# Recognition of a histidine kinase surface by an antibody Fv

A methionine, flanked by two aspartates in a short loop, marked the centre of this site on a histidine kinase from Actinomycetes. The helices around it offered a mixture of nonpolar and charged side chains. All structures and binding effects described here were predicted by computation, and none was measured.

Target: MDRVAVGRVFIVDDSEPFRAVARALLESGGYQVVGDAGTGAEALAGVPEAGPDVVLLDIALPDMDGFSVCRALRRTAPDATVVFCSVRDAEHYGDAVERSSAAGFLPKSTLSAAALALIVARRAERR

Starting antibody: VH: QVQLVQSGAEVKKPGASVKVSCKASGYTFTDANINWMRQAPGQGLEWMGWISFASGLAKYADKFQGRVTFTLDTSISTAYMELSRLRSDDTAVYYCARGDEDEAPYLGYWGQGTLVTVSS VL: DVVMTQSPLSLPVTLGQPASISCRSSQSVLYSAGGNALHWYLQKPGQSPQLLIYKASNRASGVPDRFSGSGSGTDFTLKISRVEAEDVGVYYCMQYYQLPFTFGQGTKLEIK

Backbone model:
């Protein structure tokens, strides 16, 4: 029931304007944005150091795709919950989202603190 | 253990196209990000771009945009690089490579290389 | 593009002696969270490149401890404490801080 608890989120997206908008949306909803990255390699360096609860992860990054980042983070930051975020719908990627260890997927157009919290809460129930 | 095995050497005339294959085997190949590089004889290495088995996304270095196409055949774990409108200065050894997820992001494991010779 | 400049380009060394190779980037390749986006490779004669040092200072699996990498930001060094015959080849640094990924020109190490 208590869904207003502060969470720590790390934002990975190659668009600096989107990272700014995402930060504002998530912070207004009670999240603490503890870092961001514009590339996959930057995220792999930064996420373990920042220790987030949640990583909001774009699939289309300039140097690798988000599926590769997600797979690597399972090793280096196993306690972080990954949620993909994309301008495309999940169907665009076939079954790759389902095959991943991510907790879920959000179209960028529907990003909100409440939408993210529902995905995280649903993951916790399965655990 | 990751292995990347490339197709054999090719000789082409200017204006033709070449398609080099890179077959991935080993642990988790279905999520690999395959990078392509080339090395002209006696010269250094040049990055051409990447393609992902997981997403099908491809990125091309600006220098090669419009002439190179990366494709996949996931049923046989194979990536392809096709370079069109070949010129003599495209003569090079072409390499595929992938990262090591635990250690090196990118270029941790390399194929054996494919010599493409473009001559009239 | 980030330009990677190696020196020397040719490095003749007597067996058993140390060797040092410099790599300089035209801009910093150090992430704000820490960590340098730089790898070192060795291409032995007739072979494909092989990873030696990842993230500037970490030896790849199977690489002897006579190889070490150091530096940060724009200046990087690969050292071989005692050169052996099997170390002959061309050494490359590579940055992956931004696209396109770029390599140094290479340093050819030879036994004199």
């Amino acid at each position: 029931m208590d869904r207003v608890a502060v969470g720590r989120v790390f934002i990975v997206d190659d668009s600096e304007p989107f990272r700014a908008v995402a930060r504002a949306l998530l912070e207004s909803g009670g999240y603490q944005v503890v870092g961001d990255a514009g590339t996959g390699a930057e995220a792999l360096a930064g996420v373990p150091e920042a220790g987030p609860d949640v990583v909001l992860l774009d699939i289309a990054l300039p140097d690798m795709d988000g599926f590769s980042v997600c797979r690597a983070l399972r090793r280096t930051a196993p306690d972080a919950t990954v949620v993909f975020c994309s301008v495309r719908d999940a169907e665009h990627y076939g079954d790759a989202v389902e095959r991943s260890s991510a907790a879920g997927f959000l179209p960028k157009s529907t990003l909100s603190a409440a939408a993210l919290a529902l995905i995280v809460a649903r993951r916790a129930e399965r655990r | 253990q990751v292995q990347l095995v490339q197709s054999g050497a090719e000789v082409k005339k200017p204006g033709a196209s070449v398609k080099v294959s890179c077959k991935a085997s080993g642990y988790t190949f279905t999520d690999a990000n395959i990078n392509w590089m080339r090395q002209a004889p006696g010269q250094g290495l040049e990055w051409m771009g990447w393609i992902s088995f997981a997403s099908g996304l491809a990125k091309y270095a600006d220098k090669f945009q419009g002439r190179v196409t990366f494709t996949l055949d996931t049923s046989i774990s194979t990536a392809y690089m096709e370079l069109s409108r070949l010129r003599s200065d495209d003569t090079a050894v072409y390499y595929c490579a992938r990262g090591d997820e635990d250690e090196a992001p990118y270029l941790g494991y390399w194929g054996q290389g494919t010599l493409v010779t473009v001559s009239s | 593009d980030v330009v990677m400049t190696q020196s020397p380009l040719s490095l003749p060394v007597t067996l058993g002696q140390p060797a040092s190779i410099s790599c300089r980037s035209s801009q910093s390749v150090l992430y704000s969270a820490g960590g340098n986006a730089l790898h070192w490779y060795l291409q032995k004669p007739g072979q494909s490149p092989q990873l030696l040092i990842y993230k500037a200072s970490n030896r790849a699996s199977g690489v002897p401890d006579r190889f070490s990498g150091s530096g940060s930001g724009t200046d990087f060094t690969l050292k071989i404490s005692r050169v052996e015959a099997e170390d002959v080849g061309v050494y490359y640094c590579m940055q992956y801080y931004q696209l396109p990924f770029t390599f140094g020109q290479g340093t050819k190490l030879e036994i004199k």

Numbering is sequential along each chain and follows no antibody scheme. Antibody residues are prefixed VH or VL, and unprefixed residues belong to the target.

In the starting design, the first lead, VH W50 lay along the loop from P62 to D65, covering the central M64. VH D31, VH E101 and VH D102 formed salt bridges with an arginine patch made of R71, R75 and R99. VL met the helix around A41 and the loop at P62 and D63.

## 1. VH N33D

Set against the starting design, VH N33D was about equal in predicted binding and was not kept. In CDR-H1, the asparagine had rested against M64. The aspartate instead hydrogen-bonded to S68 and the D65 backbone, but repulsion from the nearby D65 carboxylate may have cancelled those gains.

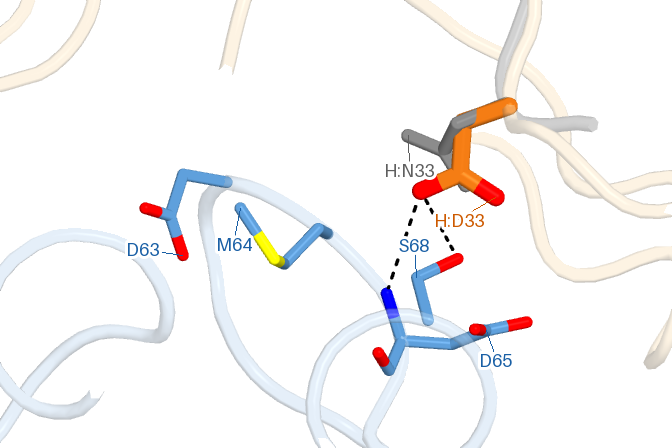
VH N33D, with the old side chain in gray, the new one in orange, and target residues D63, M64, D65 and S68 in blue. Each close-up shows one of several predicted models, with close polar atoms joined by dashes; a bond that most other predictions lack is treated as absent in the text.

## 2. VL Y31N

VL Y31N was predicted to be highly unfavorable for binding. The CDR-L1 tyrosine had covered A41, E42 and A45, a helical face that a small polar amide would probably cover poorly. The variant could not be placed reliably on the target, so its contacts remained unknown.

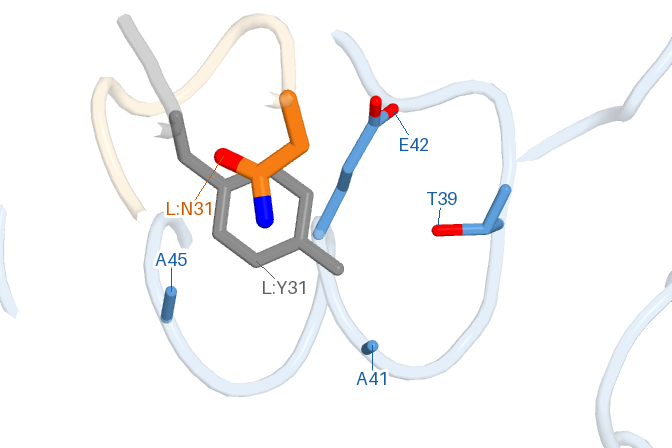
VL Y31N beside target residues T39, A41, E42 and A45.

## 3. VL N58D

The modelled affinity of VL N58D was roughly maintained, and the current lead stayed in place. Neither residue made lasting contact with the target from this CDR-L2 position, which likely explained why the added charge mattered little.

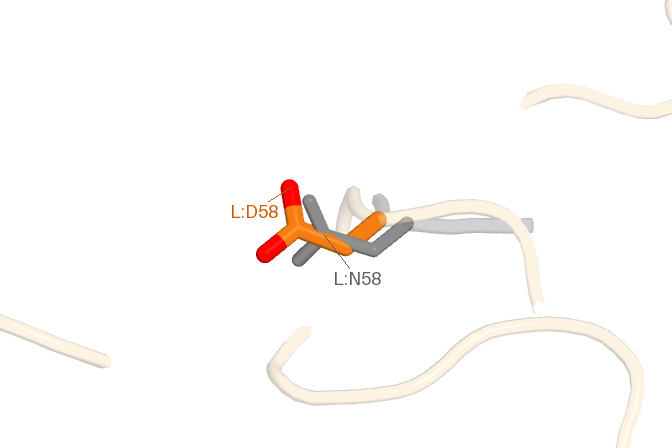
VL N58D, with no target residue near enough to be drawn.

## 4. VH N33R

Compared with the current lead, VH N33R was far inferior in predicted binding. The asparagine had touched M64, whereas the arginine variant had no dependable bound arrangement. Although a positive charge might seem suited to D63 and D65, the long side chain was perhaps difficult to accommodate.

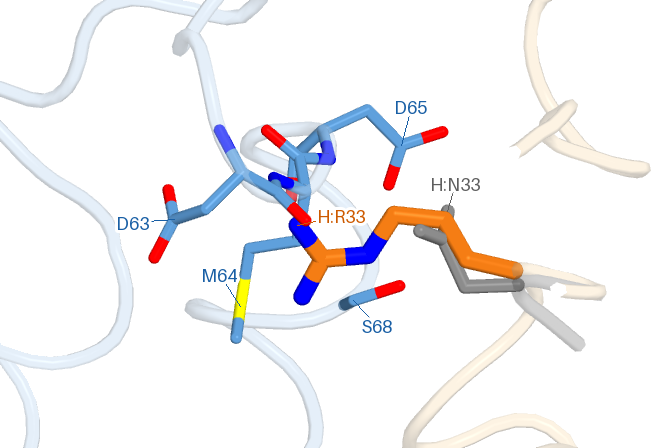
VH N33R laid onto the earlier design's pose, with target residues D63, M64, D65 and S68.

## 5. VH S55Y

VH S55Y was computed to be strongly unfavorable for binding. The CDR-H2 serine had hydrogen-bonded to D65 while fitting against that residue and F67. No trustworthy pose emerged with tyrosine, whose ring would plausibly carry the hydroxyl too far out to preserve the bond.

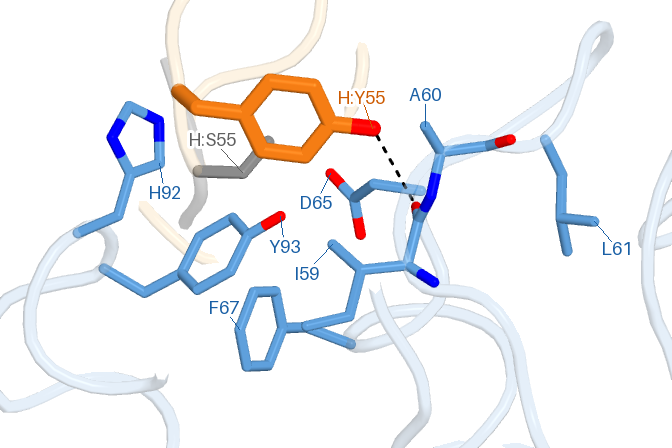
VH S55Y among target residues including I59, A60, D65, F67 and Y93.

## 6. VL Y96V

The predicted affinity of VL Y96V decreased sharply. The CDR-L3 tyrosine had leaned on A41, but the shorter valine kept no stable contact. VH Y106 also lost its contact with A41 and its hydrogen bond to D63, and VH S55 its packing against D65. A new hydrogen bond from VL S32 to E42 evidently did not compensate. The ring may therefore have supported its neighbours as well as touching the target.

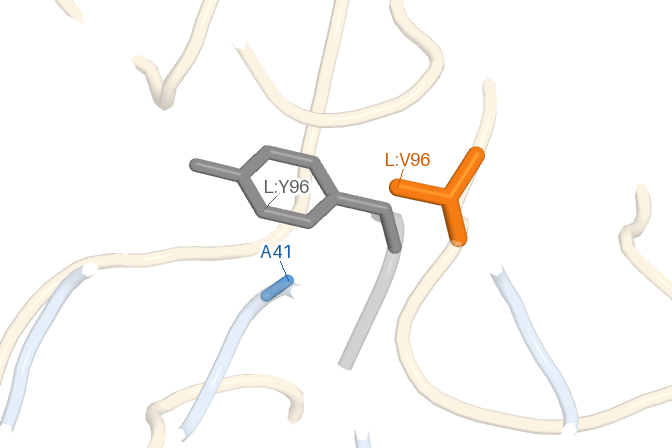
VL Y96V beside target residue A41.

## 7. VL G34R

Against the current lead, VL G34R showed much weaker computed binding. The CDR-L1 glycine had only grazed A45, and the variant's position on the target was uncertain, so contacts did not explain the loss. Limited space or a need for glycine's backbone freedom were both possible.

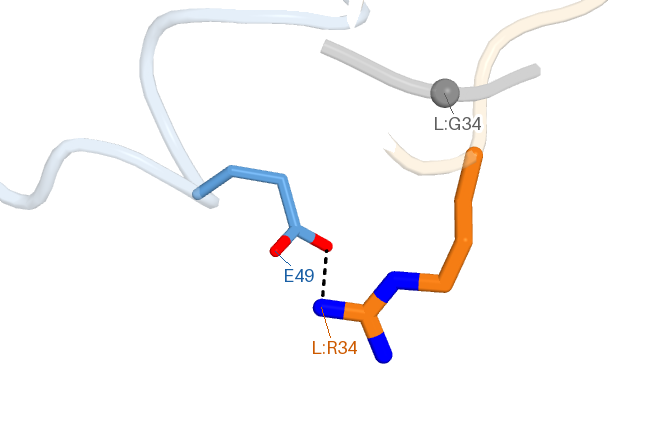
VL G34R beside target residue E49.

## 8. VL Y31F

VL Y31F was predicted to be favorable for binding, and the variant became the current lead. Phenylalanine covered A41, E42 and A45 just as tyrosine had, so no new contact accounted for the gain. Together with the asparagine result, this suggested that the ring did the useful work, while the hydroxyl may have been costly to remove from water.

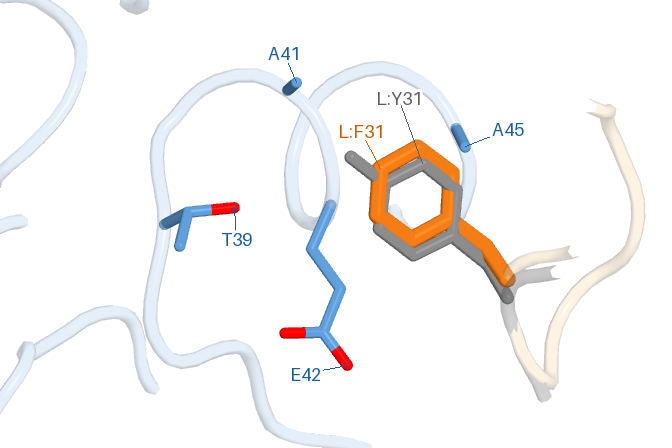
VL Y31F with target residues T39, A41, E42 and A45.

## 9. VH A104P

With VH A104P, modelled affinity increased, and the mutation was carried forward. The CDR-H3 alanine had made no persistent contact, whereas proline settled against L44, M64, S68 and A72. The adjacent VH P105 also gained contact with M64. The new ring probably filled a largely nonpolar hollow between the target's loop and helices, and may have stiffened CDR-H3 in a suitable shape.

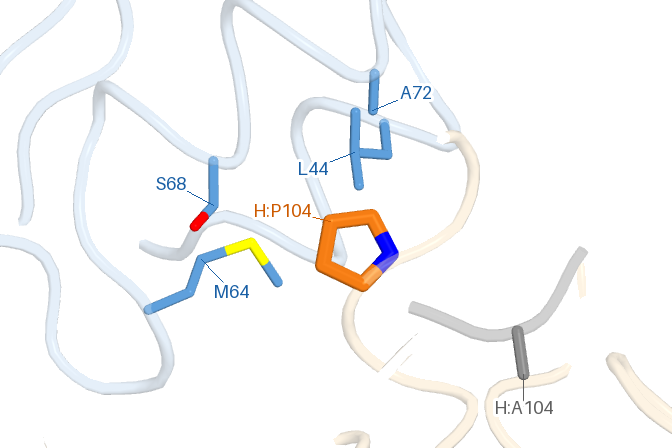
VH A104P, with the old binder laid onto the new pose beside target residues L44, M64, S68 and A72.

## 10. VL L99Y

Set beside the current lead, VL L99Y was far poorer in predicted binding. The CDR-L3 leucine had touched both P62 and D63, while tyrosine retained only P62. A long, flat ring apparently matched this bend of the loop less well than a branched aliphatic group.

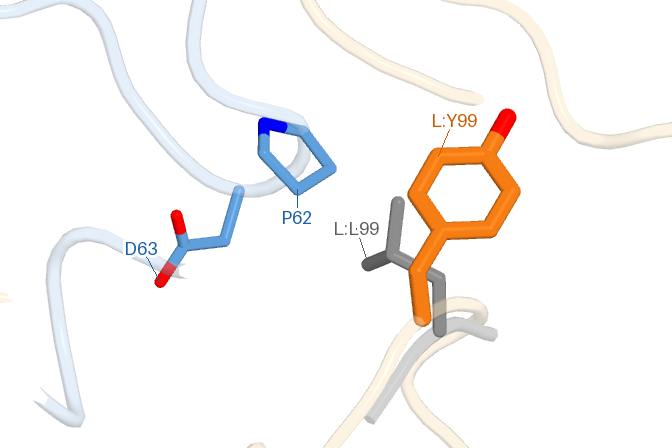
VL L99Y beside target residues P62 and D63.

## 11. VH N33W

VH N33W was unfavorable for computed binding. In the current lead, the asparagine lay against M64 and hydrogen-bonded to S68. Tryptophan merely pressed on S68, and VH P105 lost its own contact with M64, suggesting that the bulky indole disturbed the fit around the methionine.

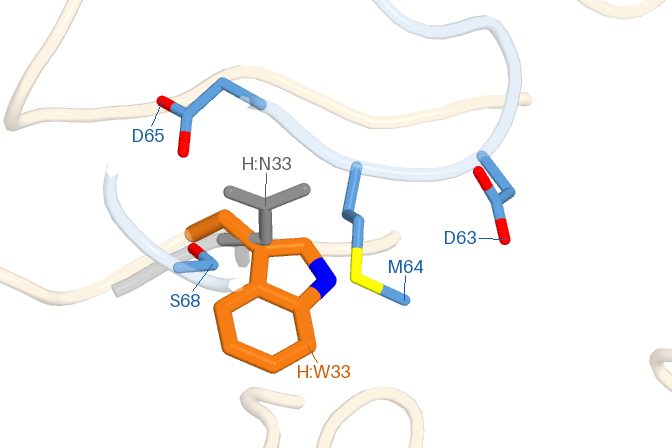
VH N33W with target residues D63, M64, D65 and S68.

## 12. VH P105L

The predicted affinity of VH P105L rose, making this variant the current lead. The CDR-H3 proline had contacted L44 and M64; leucine kept M64 and exchanged L44 for D63. Its longer, more adaptable side chain may have followed the target loop more closely, although releasing proline's backbone constraint could also have contributed.

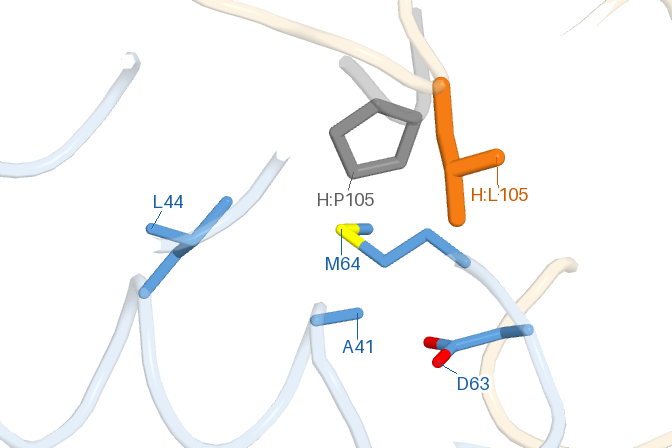
VH P105L with target residues A41, L44, D63 and M64.

## 13. VH S55K

Compared with the current lead, VH S55K was essentially indistinguishable in modelled binding and was not adopted. Lysine kept the serine's contact with Y93 but gave up D65 and F67. Meanwhile, VH N33 traded its hydrogen bond to S68 for bonds to the D65 side chain and backbone, and VH W50 gained one to the D63 backbone. These shifts may have offset the loss, with flexible lysine finding room where rigid tyrosine had not.

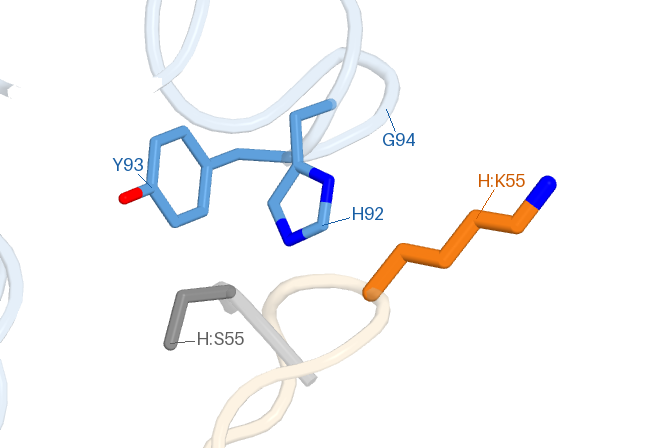
VH S55K, with the old binder laid onto the new pose beside target residues H92, Y93 and G94.

## 14. VH N33R

VH N33R, now made in the updated lead, was predicted to be unfavorable for binding. Arginine preserved the M64 contact and the S68 hydrogen bond, and both it and VH W50 gained bonds to the D63 backbone. However, the backbone hydrogen bond between VH D31 and R71 disappeared. Making room for arginine may have displaced CDR-H1 at a cost greater than the local gains.

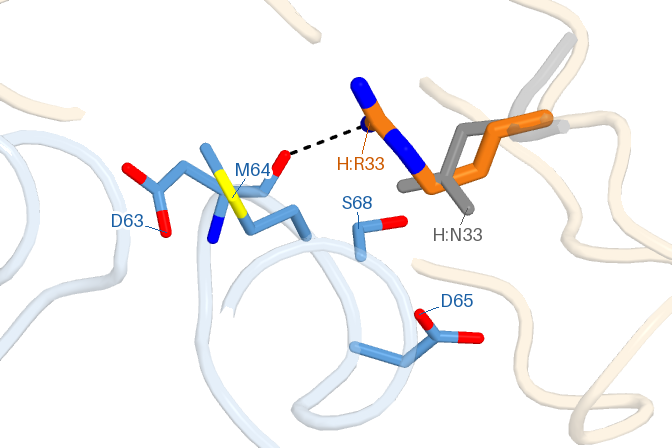
VH N33R with target residues D63, M64, D65 and S68.

## 15. VH S52I

The computed affinity of VH S52I fell steeply. The CDR-H2 serine had hydrogen-bonded to D65, whereas isoleucine could only rest against it. The bond from VH N33 to S68 and the packing of VH S55 against D65 were lost too. Covering a carboxylate with hydrocarbon while removing its polar partner was the likely penalty.

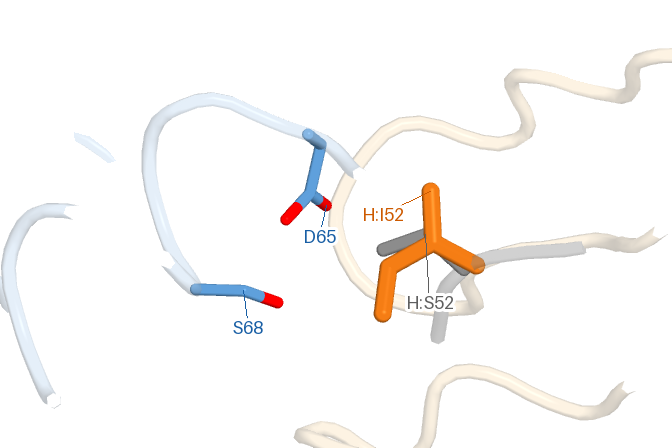
VH S52I beside target residues D65 and S68.

## 16. VH D102Y

Set against the current lead, VH D102Y was about level in predicted binding and was not retained. The CDR-H3 aspartate had lain against R75 and formed a salt bridge with it. Tyrosine kept the packing and extended it to A72, apparently making up for the lost ion pair.

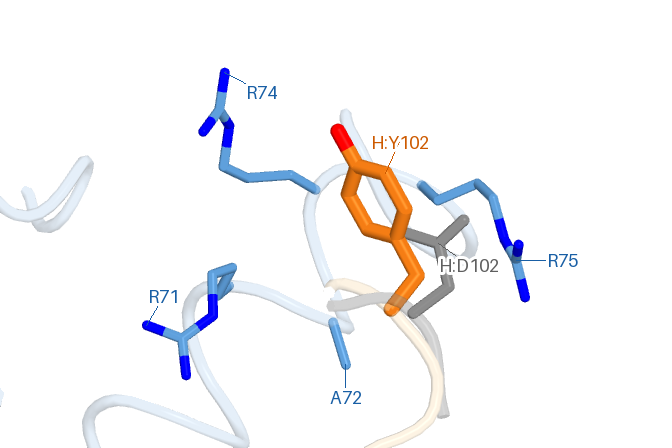
VH D102Y with target residues R71, A72, R74 and R75.

## The final design and the preferences of the site

The best design combined VL Y31F with VH A104P/P105L. Its predicted binding was far better than that of the starting antibody, and its interface was modelled with confidence.

Final antibody: VH: QVQLVQSGAEVKKPGASVKVSCKASGYTFTDANINWMRQAPGQGLEWMGWISFASGLAKYADKFQGRVTFTLDTSISTAYMELSRLRSDDTAVYYCARGDEDEPLYLGYWGQGTLVTVSS VL: DVVMTQSPLSLPVTLGQPASISCRSSQSVLFSAGGNALHWYLQKPGQSPQLLIYKASNRASGVPDRFSGSGSGTDFTLKISRVEAEDVGVYYCMQYYQLPFTFGQGTKLEIK

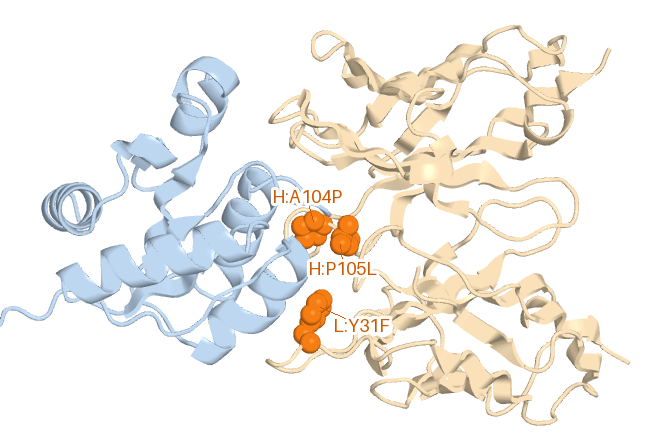
The whole final complex, with the target in pale blue, the binder in pale orange, and side chains that differ from the start as orange spheres.

The predictions favored close nonpolar packing around M64, supplied by proline at VH 104 and leucine at VH 105 alongside VH W50, which was never varied. On the A41 helix they favored aromatic rings, namely phenylalanine at VL 31 and tyrosine at VL 96, with glycine retained nearby at VL 34. Leucine at VL 99 suited P62 and D63.

Around D65 and S68, the preference was for small hydrogen-bonding residues: serine at VH 52, and asparagine or aspartate at VH 33. Other positions allowed more chemical latitude, with serine or lysine at VH 55 and aspartate or tyrosine facing R75 from VH 102.

The changes to avoid, by these predictions, were replacing either of those VL rings with a small side chain, putting a hydrophobic group at VH 52, and introducing arginine or tryptophan at VH 33, arginine at VL 34, or tyrosine at VH 55 or VL 99.